# Reading a nanobody interface, swap by swap

A phenylalanine in a loop, close to two helical alanines and a β-strand, is the landmark of this binding site. It belongs to the target, a Jiangellaceae protein annotated as Bacteriocin-protection, YdeI or OmpD-Associated. The binder is a nanobody (VHH).

Target sequence: MATAEFEALLIDDDGPGCGFALPFDPKAAYGKARAPVLVSVNGTPPFRTTVAVYGGAGWIGLRKAQRADLGVDVGDTVHVAIEPDDQPRVVDVPRELSAALAADPAALRAYESMSFSHRKRYADWIAEGRKQQTRDERAAKAVRMITDGDRTP

Starting nanobody: EVQLVESGGGVVQPGGSLRLSCAASGFTVSDSAMSWVRQAPGKGPEWVSWIDGKITIKFYADSVKGRFTISRDNSKNTLYLQMNSLRPEDTALYYCARDTSKVPSGNVDYSSQGTLVTVSS

Predicted complex (target, then binder):
Amino acid sequence: MATAEFEALLIDDDGPGCGFALPFDPKAAYGKARAPVLVSVNGTPPFRTTVAVYGGAGWIGLRKAQRADLGVDVGDTVHVAIEPDDQPRVVDVPRELSAALAADPAALRAYESMSFSHRKRYADWIAEGRKQQTRDERAAKAVRMITDGDRTP
Amino acid sequence: EVQLVESGGGVVQPGGSLRLSCAASGFTVSDSAMSWVRQAPGKGPEWVSWIDGKITIKFYADSVKGRFTISRDNSKNTLYLQMNSLRPEDTALYYCARDTSKVPSGNVDYSSQGTLVTVSS
């Protein structure tokens, strides 16, 4: 229910990648550690994500494309506003991934059993391909990775 | 002896601003979490804002976010609430409190008596 505000250093950590740690316990604040949240960085329109847990702390990751859009990078101190996101979470699955999963029922079941966060990582990775052939190749690769039990591309 | 003494209340027009102060004695404000709470006439207490001691983490109720700012001055051992863009529904008795938790919880061990803020034409 409450909005938290703080300054955070953007770091690149071997485990979780690029992002920042929450300076408070998300389970105490939101009732669960891996809480769905709305995050605003430097006053920009908020984006939806889920708090990750890494090293006992809550973590918000920022992908390379997000950092470019925000004009921030590792070493920057950013202003963060974060609040719970009570809205249902739906991944916008690219048509290329939808088609590839429709052709492979076991991969579809494996994909649907993943967390919102992991499903979104695959979807976003495919959508980031600027050319159709790149998206098609990534979708085919994603199905193989999902079938192999890989939670991220 | 822990004591919290607030000031800065008064009457202000809609859209106006006020700054509340809460001077603490008997403990160091930077060592504890601190909250502002308000109680409107005929209503129960409503938590407004919270600040953690050593690292500055601030929490705001949805009803005040973007309009109110909690802060402290450690050299004066004083907590503040800057209230901007005031509305008639912000009319309430405002008091500060020492919070015993690491996040807003409503578990306070000391509170001030309160200062009245009235927002009206």

Numbering runs sequentially along each chain, without an antibody scheme. Every structure and binding outcome here is computed, and nothing has been measured.

In the starting model, that phenylalanine, target F24, touches binder I57, F59 and V103. Binder K58 and Y60 form backbone hydrogen bonds with target E5 and T3, respectively. Each variant makes swaps in the binder and is compared with the parent sequence, meaning the best design so far.

## Variant 1

Q: What happens when K58->A is paired with V103->I?

A: Predicted affinity falls sharply. In the parent, K58 bonds to the backbone of target E5, while V103, in CDR3, rests against target F24, A28 and A29. The variant cannot be placed reliably on the target, and either the shortened or the enlarged side chain could be responsible.

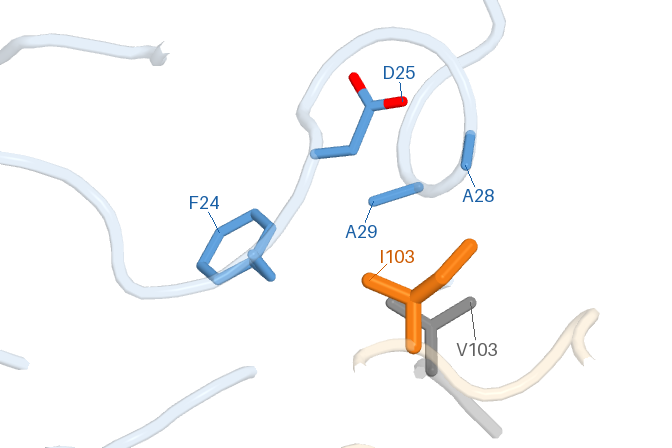
V103->I beside target F24, A28 and A29, with the old side chain gray, the new one orange and target residues blue. Only one of the repeated predictions is pictured each time, with dashes for its possible hydrogen bonds; the description keeps to bonds found in a majority of the models.

## Variant 2

Q: How does I57->V, in CDR2, fare?

A: Predicted affinity rises, and V57 joins the parent sequence. Isoleucine touches target P23 and F24, whereas valine, one carbon smaller, keeps only P23. Losing a contact does not explain a gain, though the smaller branched side chain may let its neighbours settle more comfortably.

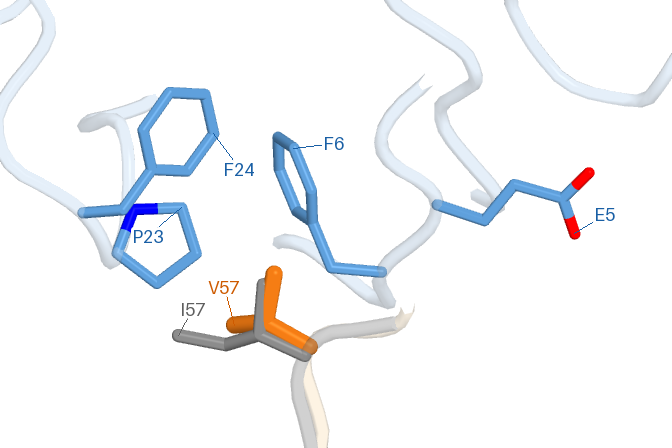
I57->V with target E5, F6, P23 and F24.

## Variant 3

Q: What follows from V57->T together with F59->Y?

A: A large fall in predicted affinity. Parent V57 touches target P23, and F59 nestles among target A4, F24 and A29. The variant has no dependable docking position. Both swaps bring a hydroxyl to a nonpolar contact, which may be costly to bury, but their effects cannot be separated.

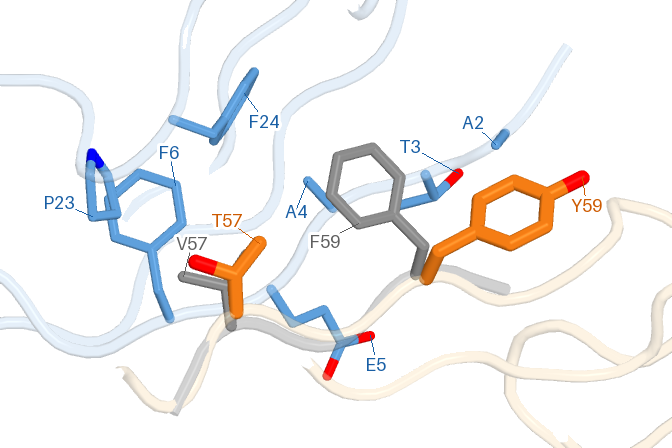
V57->T and F59->Y laid onto the parent's pose, near target A4, P23 and F24.

## Variant 4

Q: What does V103->Y do alone?

A: Predicted affinity drops steeply. In this parent, V103 lies against A28 and A29 of the target helix, and with tyrosine the binding arrangement becomes uncertain. Alanines allow a close approach, probably leaving little room for a large ring.

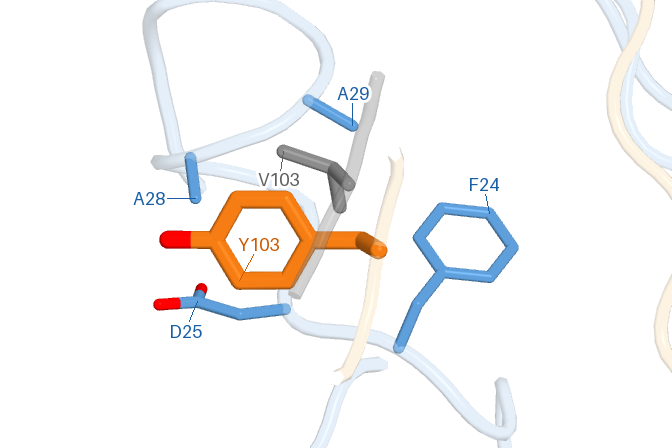
V103->Y with target F24, D25, A28 and A29.

## Variant 5

Q: Which way does V57->F move the prediction?

A: Expected affinity falls a long way. Valine's contact with target P23 gives way to a complex that cannot be modelled confidently. Since valine also outperforms isoleucine, space here seems limited.

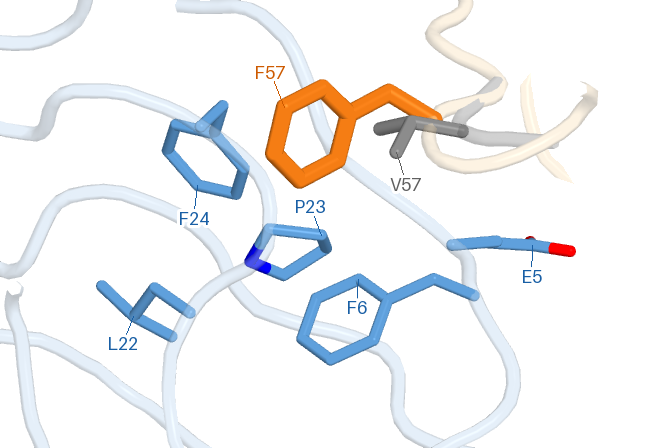
V57->F overlaid on the parent's pose, near target F6, P23 and F24.

## Variant 6

Q: What comes of two CDR3 swaps, P104->F and V108->F?

A: Predicted affinity falls heavily. Neither original residue touches the target consistently, and the variant finds no convincing placement, so contacts offer no explanation. Proline restricts backbone motion, and its loss might reshape the loop carrying binder V103, but that swap is not isolated.

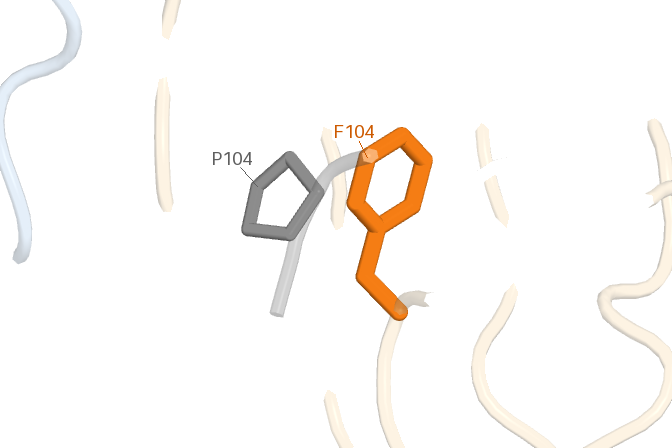
P104->F laid onto the parent's pose, with no target residue close enough to draw.

## Variant 7

Q: How does the design respond to T56->R in CDR2?

A: Its predicted affinity rises, so R56 is carried forward. Threonine only grazes target E5 and F6, and the longer arginine also brushes P23. Binder V103 meanwhile regains its contact with target F24. That packing may contribute, as may a positive charge near the acidic E5.

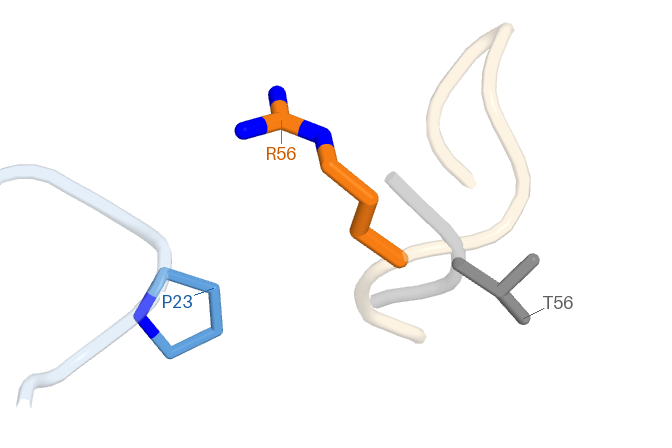
T56->R beside target P23.

## Variant 8

Q: What if V103->Y comes with S105->A?

A: Predicted affinity falls far below the parent's. V103 touches target F24, A28 and A29 in the parent, while S105 has no lasting contact. The variant's placement is unresolved. Tyrosine's earlier showing makes it the likelier cause, and alanine does not rescue it.

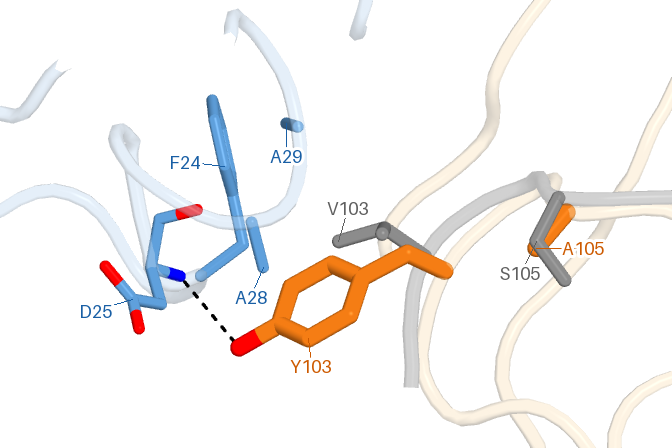
V103->Y and S105->A with target F24, D25, A28 and A29.

## Variant 9

Q: Where do I55->K and V103->F lead?

A: To a steep fall in predicted affinity. Binder I55, in CDR2, has no regular target partner, whereas V103 meets target F24, A28 and A29. No trustworthy complex emerges after the swaps. Crowding by the ring is plausible, although the new lysine may also matter.

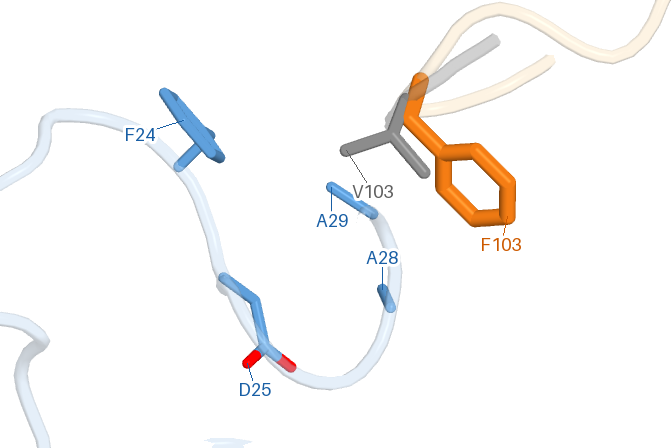
V103->F with target F24, D25, A28 and A29.

## Variant 10

Q: What is the effect of K102->P with V108->Y?

A: Predicted affinity rises, and both swaps enter the parent sequence. Neither CDR3 position holds a target contact before or after, but binder R56 gains a hydrogen bond to the backbone of target P23. The benefit appears indirect. Proline may stiffen the loop beside binder V103, though neither swap can be credited alone.

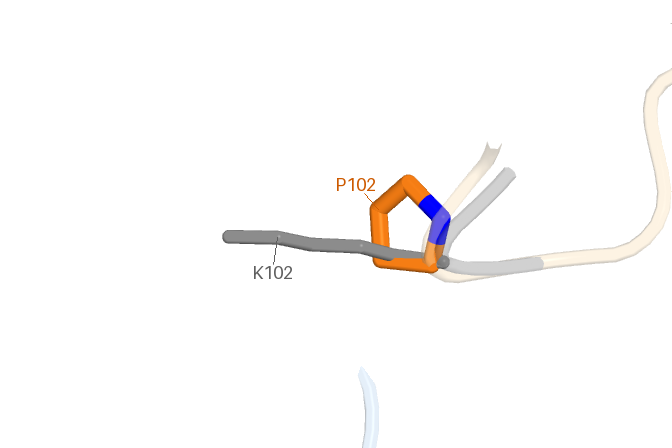
K102->P, with no target residue near enough to show.

## Variant 11

Q: How does F59->H compare with the parent?

A: Modelled affinity falls sharply. Phenylalanine sits among target A4, F24 and A29, while the histidine variant has no reliable fit. Histidine is also aromatic, but its smaller, polar ring probably suits this hydrophobic patch poorly.

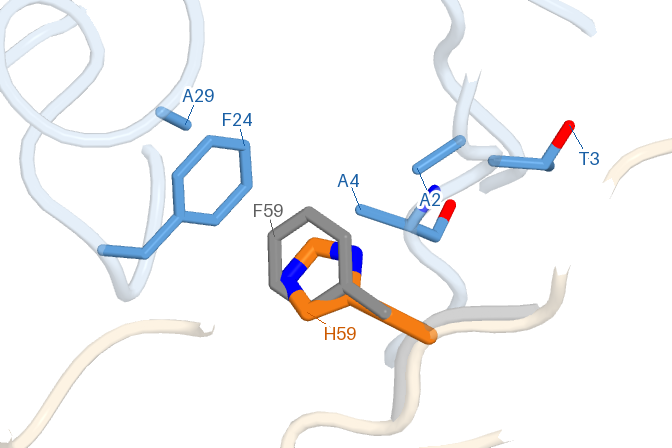
F59->H overlaid on the parent's pose, near target A4, F24 and A29.

## Variant 12

Q: What do R56->K and V57->P do together?

A: They bring a large drop in predicted affinity. In the current parent, R56 bonds to the backbone of target P23 and V57 leans on target F6. The variant's contacts are too uncertain to read. Lysine keeps the charge but changes the bonding geometry, and proline removes a backbone NH, so either could disturb this segment.

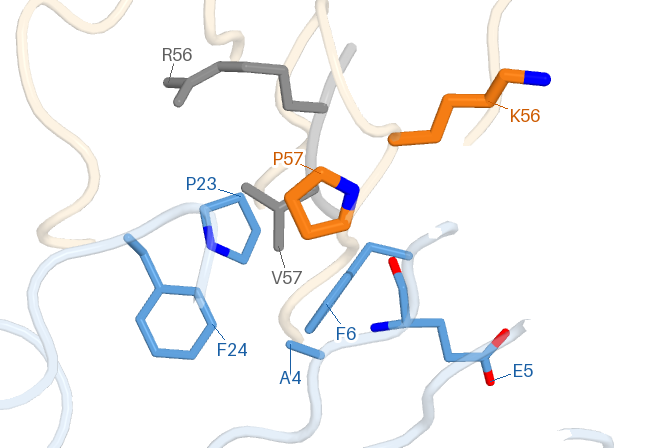
R56->K and V57->P with target E5, F6, P23 and F24.

## Variant 13

Q: What about K58->R combined with F59->L?

A: Predicted affinity falls markedly. The parent pairs K58 with target E5 and sets F59 against target A4, F24 and A29, but the variant lacks a credible binding mode. Charge and hydrophobicity are conserved, suggesting that shape matters at one or both positions.

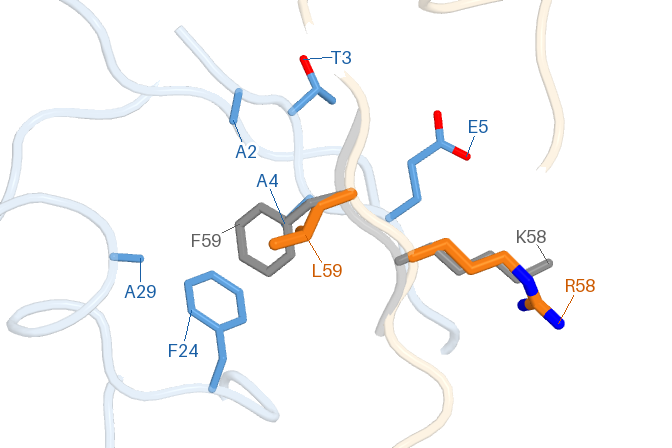
K58->R and F59->L laid onto the parent's pose, near target A4, E5, F24 and A29.

## Variant 14

Q: How do R56->I and V57->F fare as a pair?

A: Expected affinity drops greatly, and the docking becomes uncertain. Isoleucine's side chain cannot hydrogen-bond to target P23, and phenylalanine adds bulk where valine meets target F6. Variant 5 suggests that the ring could be enough to cause the loss.

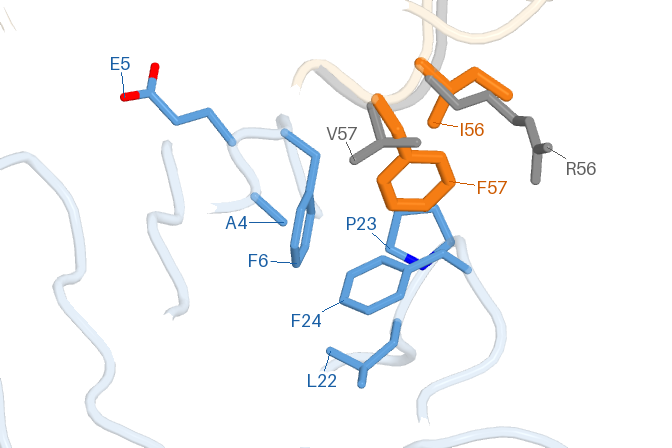
R56->I and V57->F overlaid on the parent's pose, near target F6, P23 and F24.

## Variant 15

Q: What does the charge reversal K58->D produce?

A: A steep fall in predicted affinity. Lysine bonds to target E5 through its backbone, which aspartate could do in principle, yet no dependable complex is found. Repulsion from E5 may contribute, as may aspartate's low preference for strands.

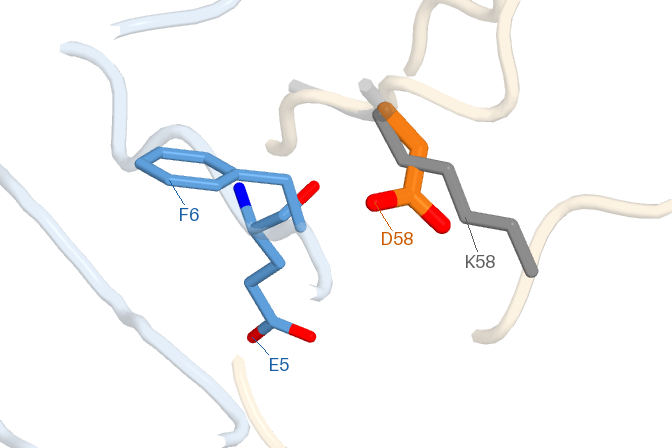
K58->D laid onto the parent's pose, beside target E5 and F6.

## Variant 16

Q: And K58->T, an uncharged replacement?

A: Predicted affinity again falls sharply, with no assured placement to preserve the bond to target E5. Threonine is neutral and suits strands, so neither idea about aspartate covers both results. More likely the lysine side chain itself helps, perhaps through its length or its positive charge near E5.

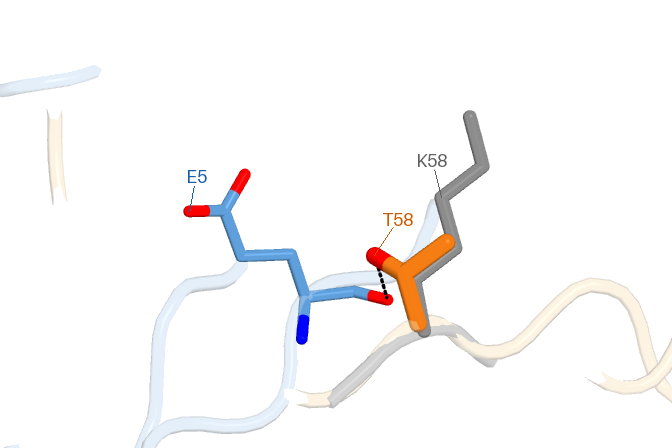
K58->T beside target E5.

## Variant 17

Q: How does V103->Y behave now that the parent carries R56, P102 and Y108?

A: The fall in predicted affinity is still large. This time the contacts can be read: tyrosine hydrogen-bonds to the backbone of target D25 and touches A28, but gives up valine's packing against F24 and A29. Binder K65 also loses a hydrogen bond to target T3. The new bond apparently cannot repay these losses.

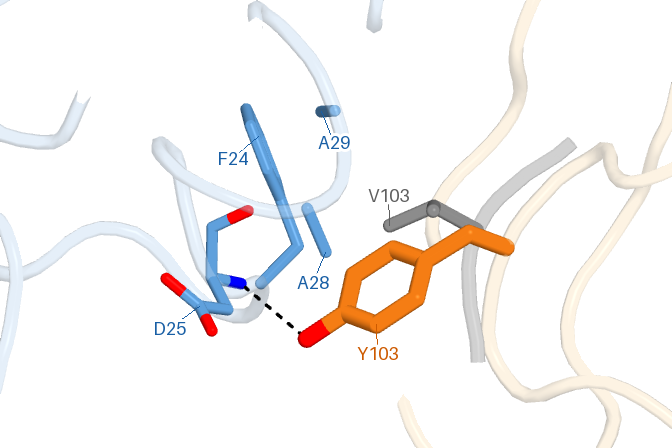
V103->Y near target F24, D25, A28 and A29.

## Variant 18

Q: What results from V103->L?

A: Predicted affinity falls far, although leucine touches target F24, A28 and A29 just as valine does. The losses lie elsewhere: binder F59 leaves target A29, and binder K65 loses its bond to target T3. One extra carbon and a different branch point may be enough to shift the nanobody.

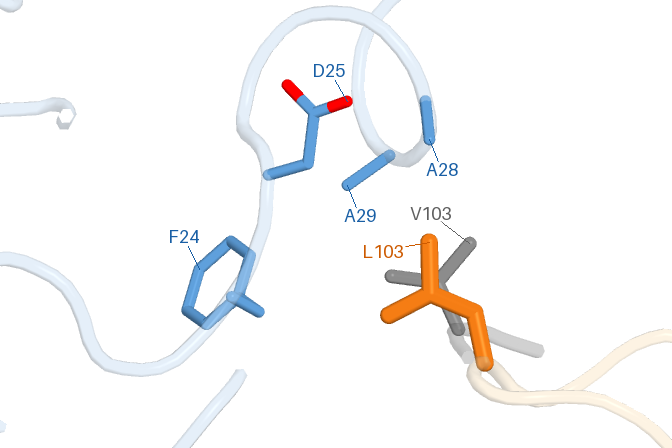
V103->L with target F24, D25, A28 and A29.

## The resulting design

The best design is variant 10, which carries T56->R, I57->V, K102->P and V108->Y. Its predicted affinity is far above that of the start, and its interface is modelled with moderate confidence.

Final nanobody: EVQLVESGGGVVQPGGSLRLSCAASGFTVSDSAMSWVRQAPGKGPEWVSWIDGKIRVKFYADSVKGRFTISRDNSKNTLYLQMNSLRPEDTALYYCARDTSPVPSGNYDYSSQGTLVTVSS

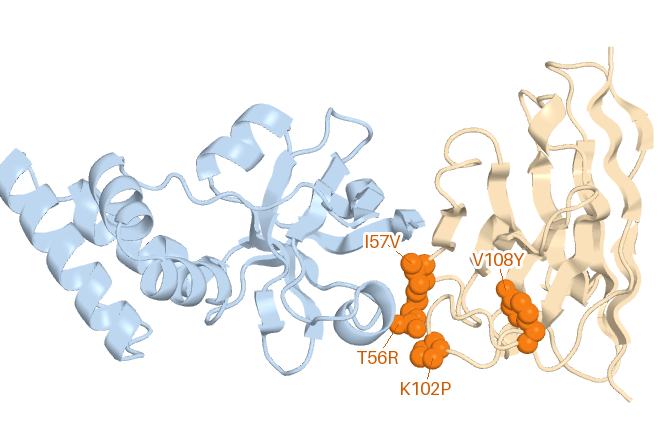
The whole final complex, with the target pale blue, the binder pale orange and side chains that differ from the start as orange spheres.

## What this target wants from a binder

The predictions favor closely fitted hydrophobic side chains around target F24. Binder position 59 does best with phenylalanine against target A4, F24 and A29, and position 103 with valine against F24, A28 and A29. A compact valine is also preferred at binder position 57, beside target F6.

Along the target strand, the favored design pairs the backbones of binder K58 and Y60 with E5 and T3, and lysine is preferred at 58 even though its bond uses the backbone. Binder R56 adds a hydrogen bond to target P23, while binder P102 and Y108 are favored as a pair without steady contacts of their own.

Binder W47 rests on target A2, binder D62 bonds to target M1 while lying near the like-charged E83, and binder K65 bonds to target T3 and forms a salt bridge with E83. These positions, like Y60, are never varied, so their best side chains remain unknown.

The predictions argue against extra bulk at binder positions 57 and 103, a polar ring at 59, and aspartate or threonine at 58. They favor judging a swap across the whole interface, since a residue can keep its own contacts while others are lost.